Side-chain changes in a nanobody against an ArsR/SmtB family transcription factor

The target was a bacterial ArsR/SmtB family transcription factor: MKKSIVKNEDVLDEVALSISERDVELISSALTSPRRLQILKDVGAASGPYACTAISQSLQISAATLSYHIKELERAGLVEVIRDGKFMLLTLKREVLRAYAGYLSGF

The starting nanobody, numbered sequentially rather than by an antibody scheme, was: QVQLQESGGGLVQPGGSLRLSCAASGFTFDDYLMYWVRQAPEKGLEWVSTIIRHSDKTYYKESVKGRFTVSRDNAKNTLYLQMNSLKPEDAAQYYCATLSEDAPSFTEGYRGQGTQVTVSS

Here is the predicted structure of the unmutated complex.
Amino acid sequence: MKKSIVKNEDVLDEVALSISERDVELISSALTSPRRLQILKDVGAASGPYACTAISQSLQISAATLSYHIKELERAGLVEVIRDGKFMLLTLKREVLRAYAGYLSGF
Amino acid sequence: QVQLQESGGGLVQPGGSLRLSCAASGFTFDDYLMYWVRQAPEKGLEWVSTIIRHSDKTYYKESVKGRFTVSRDNAKNTLYLQMNSLKPEDAAQYYCATLSEDAPSFTEGYRGQGTQVTVSS
């Protein structure tokens, strides 16, 4: 994602991330699934790395089904995956979600 | 009995550096992911960094990327956090932590008593 320059009437002290049309497409596609949306909610509530085994148990889905959804979220840039043997944890990339929401709200 | 002992905190000026250490005992250190987490007075427990068992992949909260470096020495059962370019918002009690197999997140694993990092001009 690219850093963008905002006009002076914007009072943002934070760096605003811009997202490409391709990023918007990938994120929009990822968010069509109620399962992927619920995964994002669960990971977001954790405020850090959250175990995939806990997600699959909570949603009552197989490891294979969860793996598919995680790949779609990762491809969209919405999550980062920590993989190490039996450990598989997700973190939410909040800056990406904020950029996407900003894109939508700017219509 | 799992024991984690953090050290290396202190008072630094903005832009300064600190190196935190965590001595671990009571478990097979090199079989576990290790975390740094922190707690500021007005906030809950916040994830900072994770390092995998083999030390070659590290993960960071976005706001600390490029400034903090996590490392581990499995022969010494020690976890480290090098903190550079410190900002007032980094001031917190810092804990090292490990994830138990039953815990869904870093907040439910083992952690030490912490070490205080204070950043003031």

All structures, and all verdicts on whether a change strengthened, weakened or preserved binding, were computed rather than measured.

The first variant made the change S105A in CDR3, where the binder's Ser105 rested against target Tyr50. With S105A, the modelled complex seemed far more loosely bound than with the starting design, which remained the reference, or best design so far. No reliable binding pose emerged, and the original contact did not explain why losing a hydroxyl cost so much.

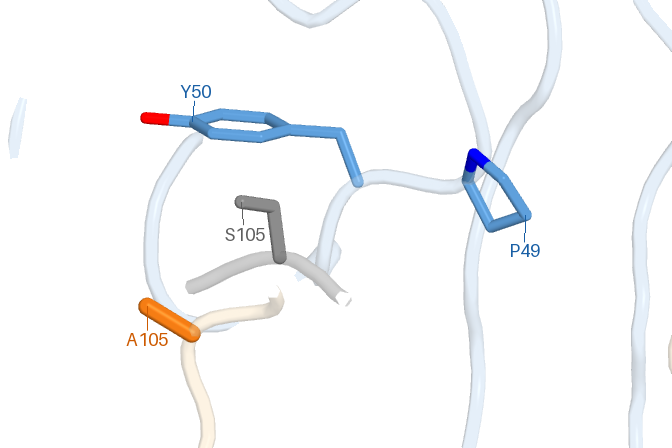
S105A is overlaid on the earlier pose near target Pro49 and Tyr50, with the old side chain gray, the new one orange and target residues blue. The close-ups each come from a single predicted structure, whose polar contacts are dashed; only those that persist from model to model count as bonds in the text.

L99D replaced a CDR3 leucine that lay against target Phe87. This variant was predicted to lose much of its affinity. It could not be placed with confidence, plausibly because a charged carboxylate is a poor partner for a nonpolar ring.

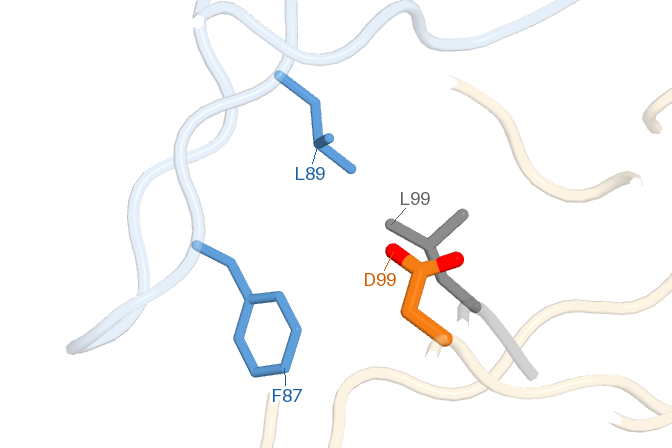
L99D is shown with target Phe87 and Leu89.

L99V put a smaller, still nonpolar side chain at the same Phe87 contact. The prediction flagged it as probably far looser than the reference. Its pose was also uncertain. Valine is a carbon shorter than leucine and may have lacked the reach to meet the ring.

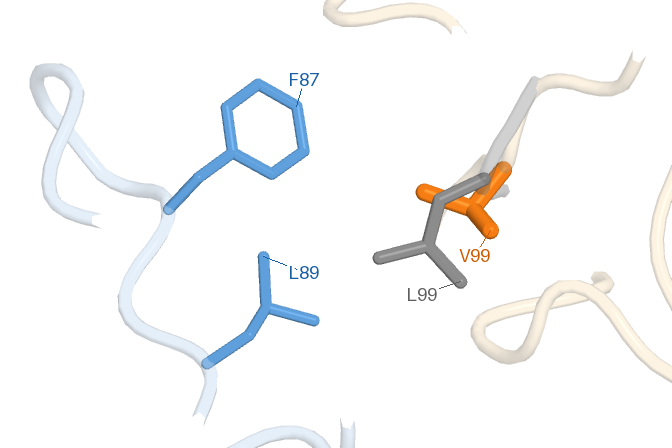
L99V is overlaid on the earlier pose beside target Phe87 and Leu89.

F106I changed the CDR3 phenylalanine that covered target loop residues Ser47, Gly48 and Pro49. Against F106I, the reference was expected to remain the better binder. Ile106 only grazed Ser47 and Pro49, although binder Trp47 gained a backbone hydrogen bond to target Ser47 and binder Pro104 met target Thr53. A broad ring probably covered this loop better than a branched chain could.

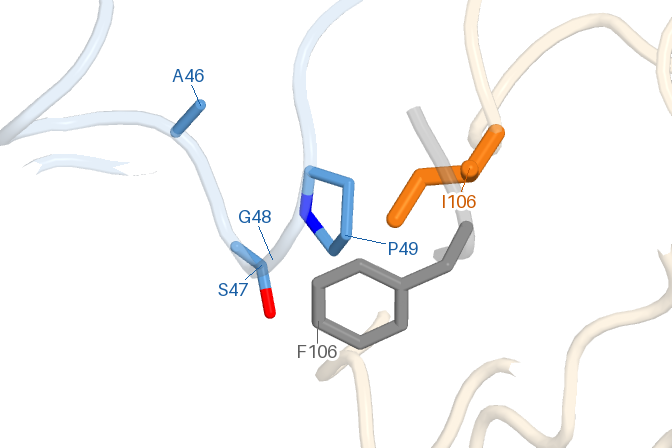
F106I is shown with target Ala46, Ser47, Gly48 and Pro49.

I52S, in CDR2, replaced an isoleucine that pressed against target Asp84. For this variant, the predicted strength of binding grew, and it became the reference. Ser52 hardly touched Asp84, but binder Tyr32 now met target Phe87 and binder Arg53 met target Gly85. Removing nonpolar bulk beside a carboxylate may have let the neighboring residues settle onto the target loop, even though binder Asp56 came near the like charge of Asp84.

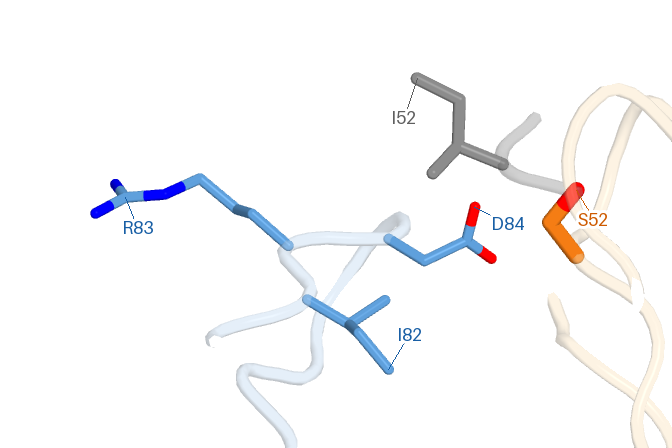
I52S is shown with target Ile82, Arg83 and Asp84.

S52N then enlarged that serine, which only brushed target Asp84. In the model, S52N likely disfavored complex formation, and by a wide margin. No dependable pose was found. As both isoleucine and asparagine fared worse than serine, small size probably mattered more here than polarity alone.

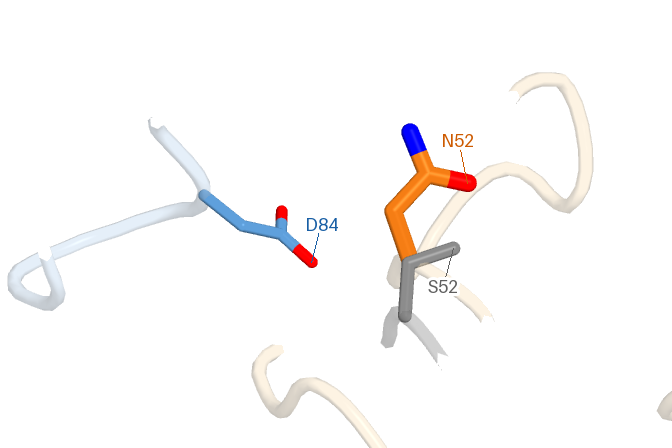
S52N is shown with target Asp84.

L33R altered a CDR1 leucine that, in the I52S reference, touched target Leu89. With L33R, the predicted complex seemed much more loosely bound. Its geometry was unresolved, but a long, charged side chain would presumably be costly to bury against a leucine.

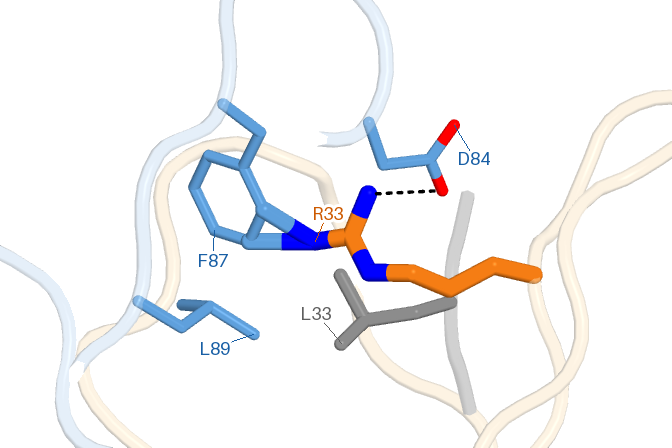
L33R is shown with target Asp84, Phe87 and Leu89.

F106L returned to binder Phe106, which now leaned on target Ala46. The variant was predicted to lose a great deal of affinity. It gave no trustworthy pose. Together with F106I, this suggested that nonpolar character could not substitute for the flat aromatic ring.

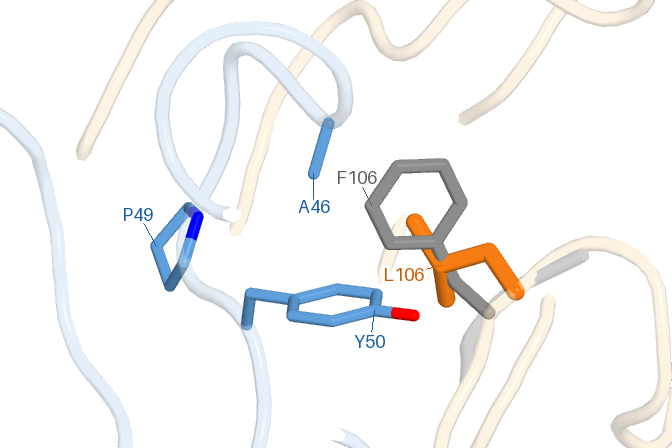
F106L is overlaid on the earlier pose with target Ala46, Pro49 and Tyr50.

S105N placed an amide where binder Ser105 met target Tyr50. The calculation marked it as probably looser than the reference. Asn105 still lay against Tyr50, so the contacts did not explain the loss, though the larger polar group may have fitted less comfortably.

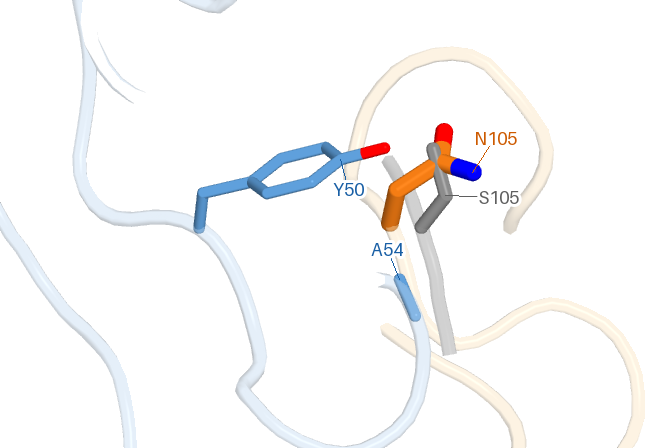
S105N is shown with target Tyr50 and Ala54.

Y59V shortened a CDR2 tyrosine that touched target Pro49 and Ile82. With this change, the reference was expected to be roughly matched as a binder, and Tyr59 was retained. Val59 kept the Pro49 contact and lost Ile82, which implied that reaching Ile82 added little.

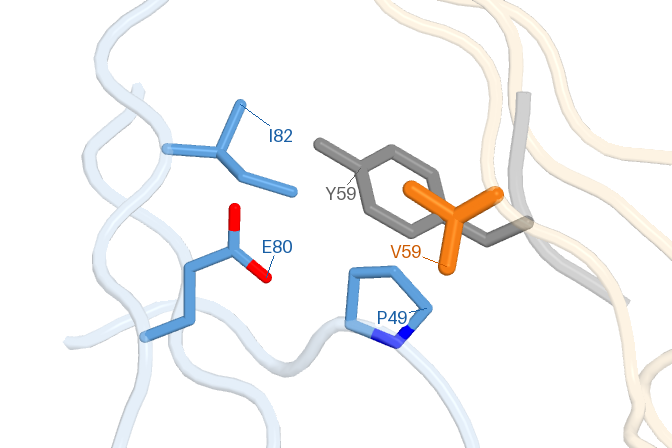
Y59V is shown with target Pro49, Glu80 and Ile82.

F29V changed a CDR1 phenylalanine that had no consistent contact with the target. For this variant, the computed strength of binding shrank sharply. Val29 made no steady contact either, but the pose shifted. Binder Tyr32 and Leu33 left target Phe87 and Leu89, and binder Tyr35 lost its hydrogen bond to the target's Pro49 backbone. Binder Trp47 and Phe106 picked up target Thr91 and Pro49, while binder Glu62 approached the like-charged target Glu95. Phe29 may have supported the shape of CDR1 from within.

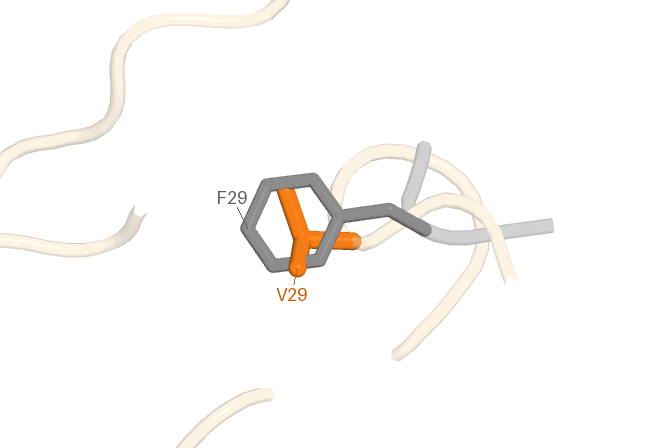
F29V is shown with the old binder overlaid on the new pose and no target residue close enough to draw.

S105Y introduced an aromatic ring at the binder serine next to target Tyr50. By the prediction, S105Y likely hindered complex formation severely. The binder could not be positioned reliably. As with asparagine, the likely difficulty was limited room beside Tyr50.

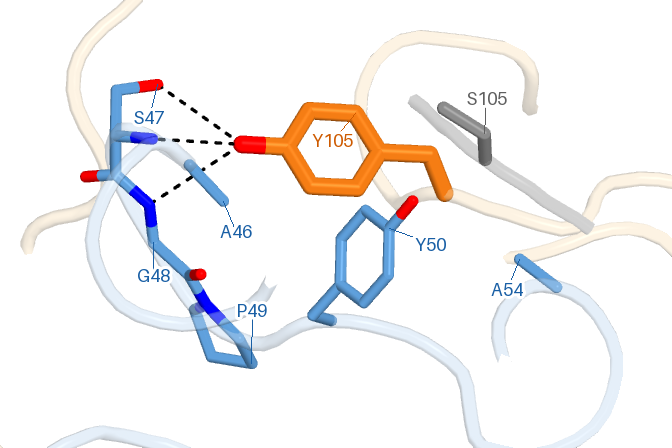
S105Y is shown with target Ala46 through Tyr50 and Ala54.

L99F enlarged the CDR3 leucine facing target Phe87. With L99F, the modelled complex seemed more loosely bound. Phe99 reached target Ala51 and Leu89 as well as Phe87, and binder Leu33 and Ser52 met target Asp84. However, binder Tyr35 traded its hydrogen bond to target Pro49 for simple packing, and binder Trp47 and Thr50 lost their respective contacts with target Ser47 and Pro49. The extra bulk may have gained local contact at the expense of the fit along that loop.

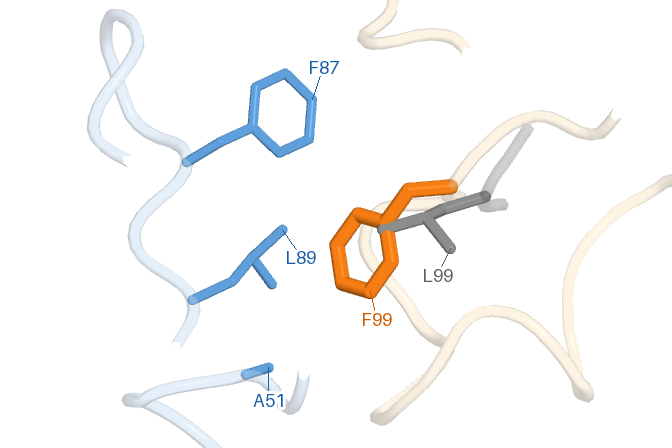
L99F is shown with target Ala51, Phe87 and Leu89, the old binder overlaid on the new pose.

R53H replaced a CDR2 arginine that touched target Asp84 and Gly85, holding Asp84 through a salt bridge and a backbone hydrogen bond. The variant was predicted to lose affinity. His53 kept the backbone bond and formed another hydrogen bond to Asp84, but the salt bridge and the Gly85 contact disappeared. A shorter, mostly neutral side chain probably suited this acidic site less well.

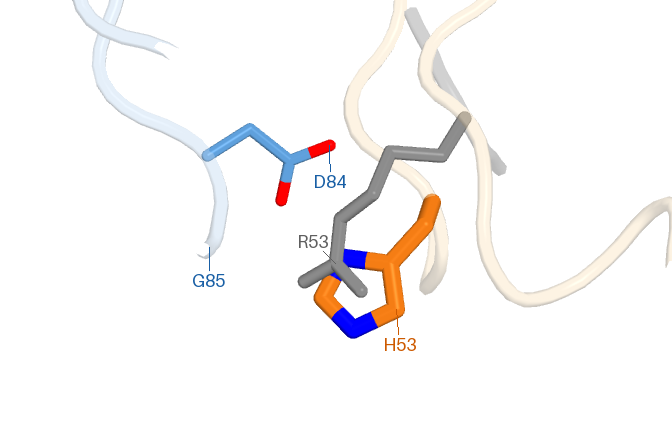
R53H is shown with target Asp84 and Gly85.

S105A was next made in the reference carrying I52S, where binder Ser105 still touched target Tyr50. With this change, the reference was expected to be outperformed, and the variant with both I52S and S105A took its place. Ala105 kept the Tyr50 contact, and a methyl group may have suited the ring without crowding it. The same change had fared far worse in the starting design, so its effect depended on residue 52, perhaps through the way the binder sat on the target.

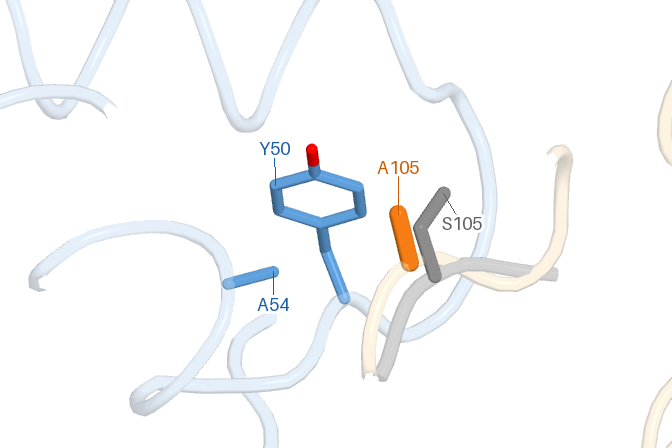
S105A is shown with target Tyr50 and Ala54.

P104T changed the CDR3 proline lying against Thr53, Ala54 and Gln57 of a target helix. It was flagged in the prediction as probably much looser than the reference. Thr104 only skimmed those residues and target Ala51. Binder Tyr32 lost target Phe87, and binder Tyr35 lost its hydrogen bond. Binder Trp47 exchanged packing on target Ser47 for a backbone hydrogen bond and reached target Thr91, while binder Ser52 met target Asp84. Proline's rigid ring probably both shaped CDR3 and supplied a surface for the helix.

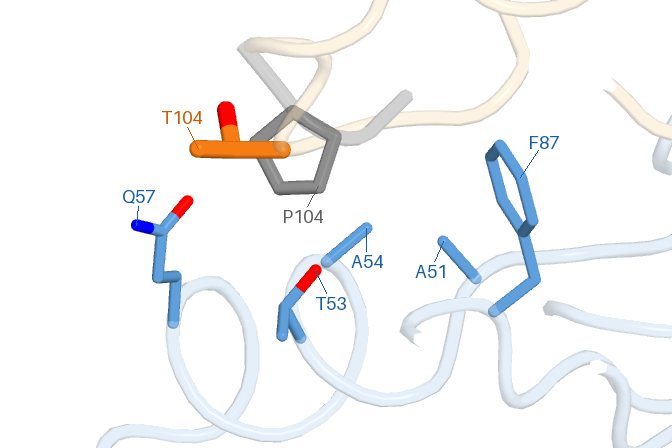
P104T is shown with target Ala51, Thr53, Ala54, Gln57 and Phe87.

L99D was repeated with I52S and S105A in place, binder Leu99 still resting on target Phe87. In the model, L99D likely disfavored complex formation strongly. Again no credible pose resulted, consistent with a charge being unwelcome beside Phe87 in either background.

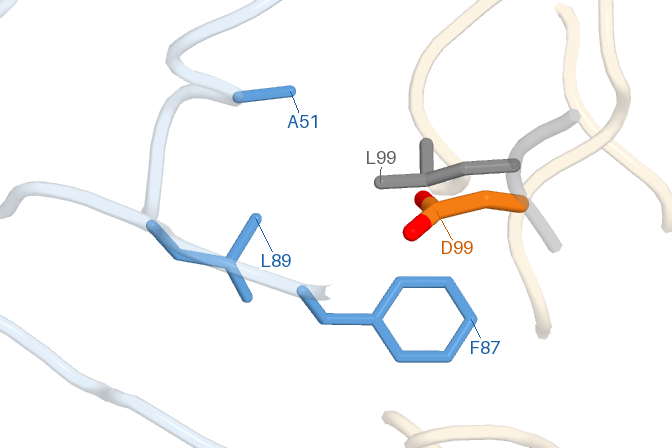
L99D is shown with target Ala51, Phe87 and Leu89.

L99I swapped the same leucine at target Phe87 for its isomer. With L99I, the modelled complex seemed more tightly bound, and the change was kept. Ile99 preserved the Phe87 contact, and binder Phe106 gained one with target Gly48. Isoleucine may have offered a better shape at the same volume, with more reach than valine and less bulk than phenylalanine.

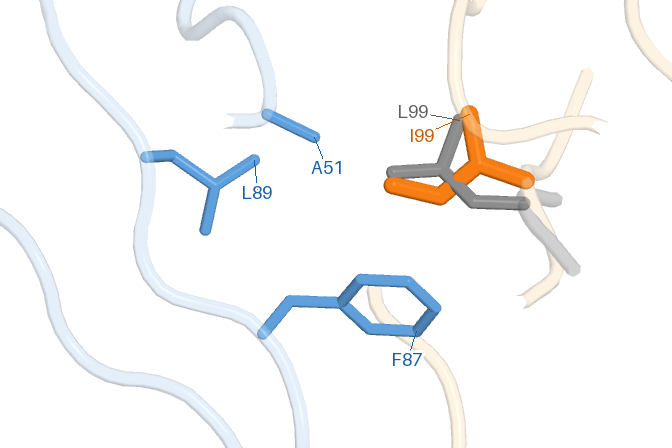
L99I is shown with target Ala51, Phe87 and Leu89.

The best design carried I52S, S105A and L99I, had a confidently modelled interface, and was predicted to bind far better than the start: QVQLQESGGGLVQPGGSLRLSCAASGFTFDDYLMYWVRQAPEKGLEWVSTISRHSDKTYYKESVKGRFTVSRDNAKNTLYLQMNSLKPEDAAQYYCATISEDAPAFTEGYRGQGTQVTVSS

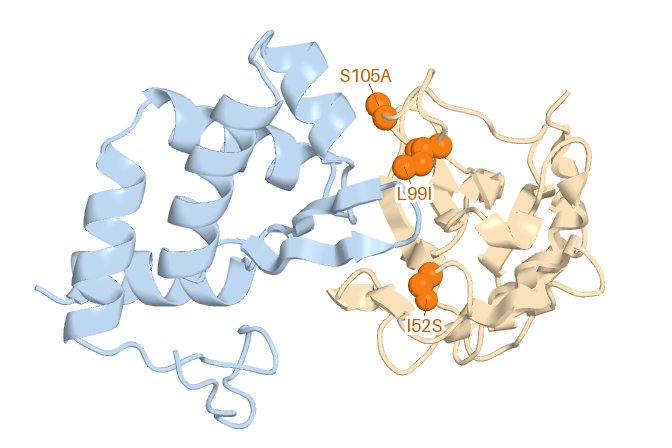
The final complex is shown with the target pale blue, the binder pale orange and the side chains changed by I52S, S105A and L99I as orange spheres.

Overall, the predictions favored a binder that engaged the target loops around Pro49 and Phe87 together. Binder Tyr35, Trp47, Thr50 and Tyr59 gathered around target Pro49, with Tyr35 hydrogen bonding to its backbone, and valine was tolerated at 59. Nearby, the favored CDR3 had a rigid proline at 104 against the helix, an aromatic ring at 106, and a small residue at 105, where alanine helped only once Ser52 was present. Target Phe87 and Leu89 were best met by binder Tyr32 and by medium-sized nonpolar residues at 33 and 99, while target Asp84 was best met by arginine at 53 beside a small serine at 52. The predictions argued against charge at binder position 33 or 99, a shorter or bulkier residue at 99, larger side chains at 52 or 105, and trimming Phe29, even though it made no steady contact with the target.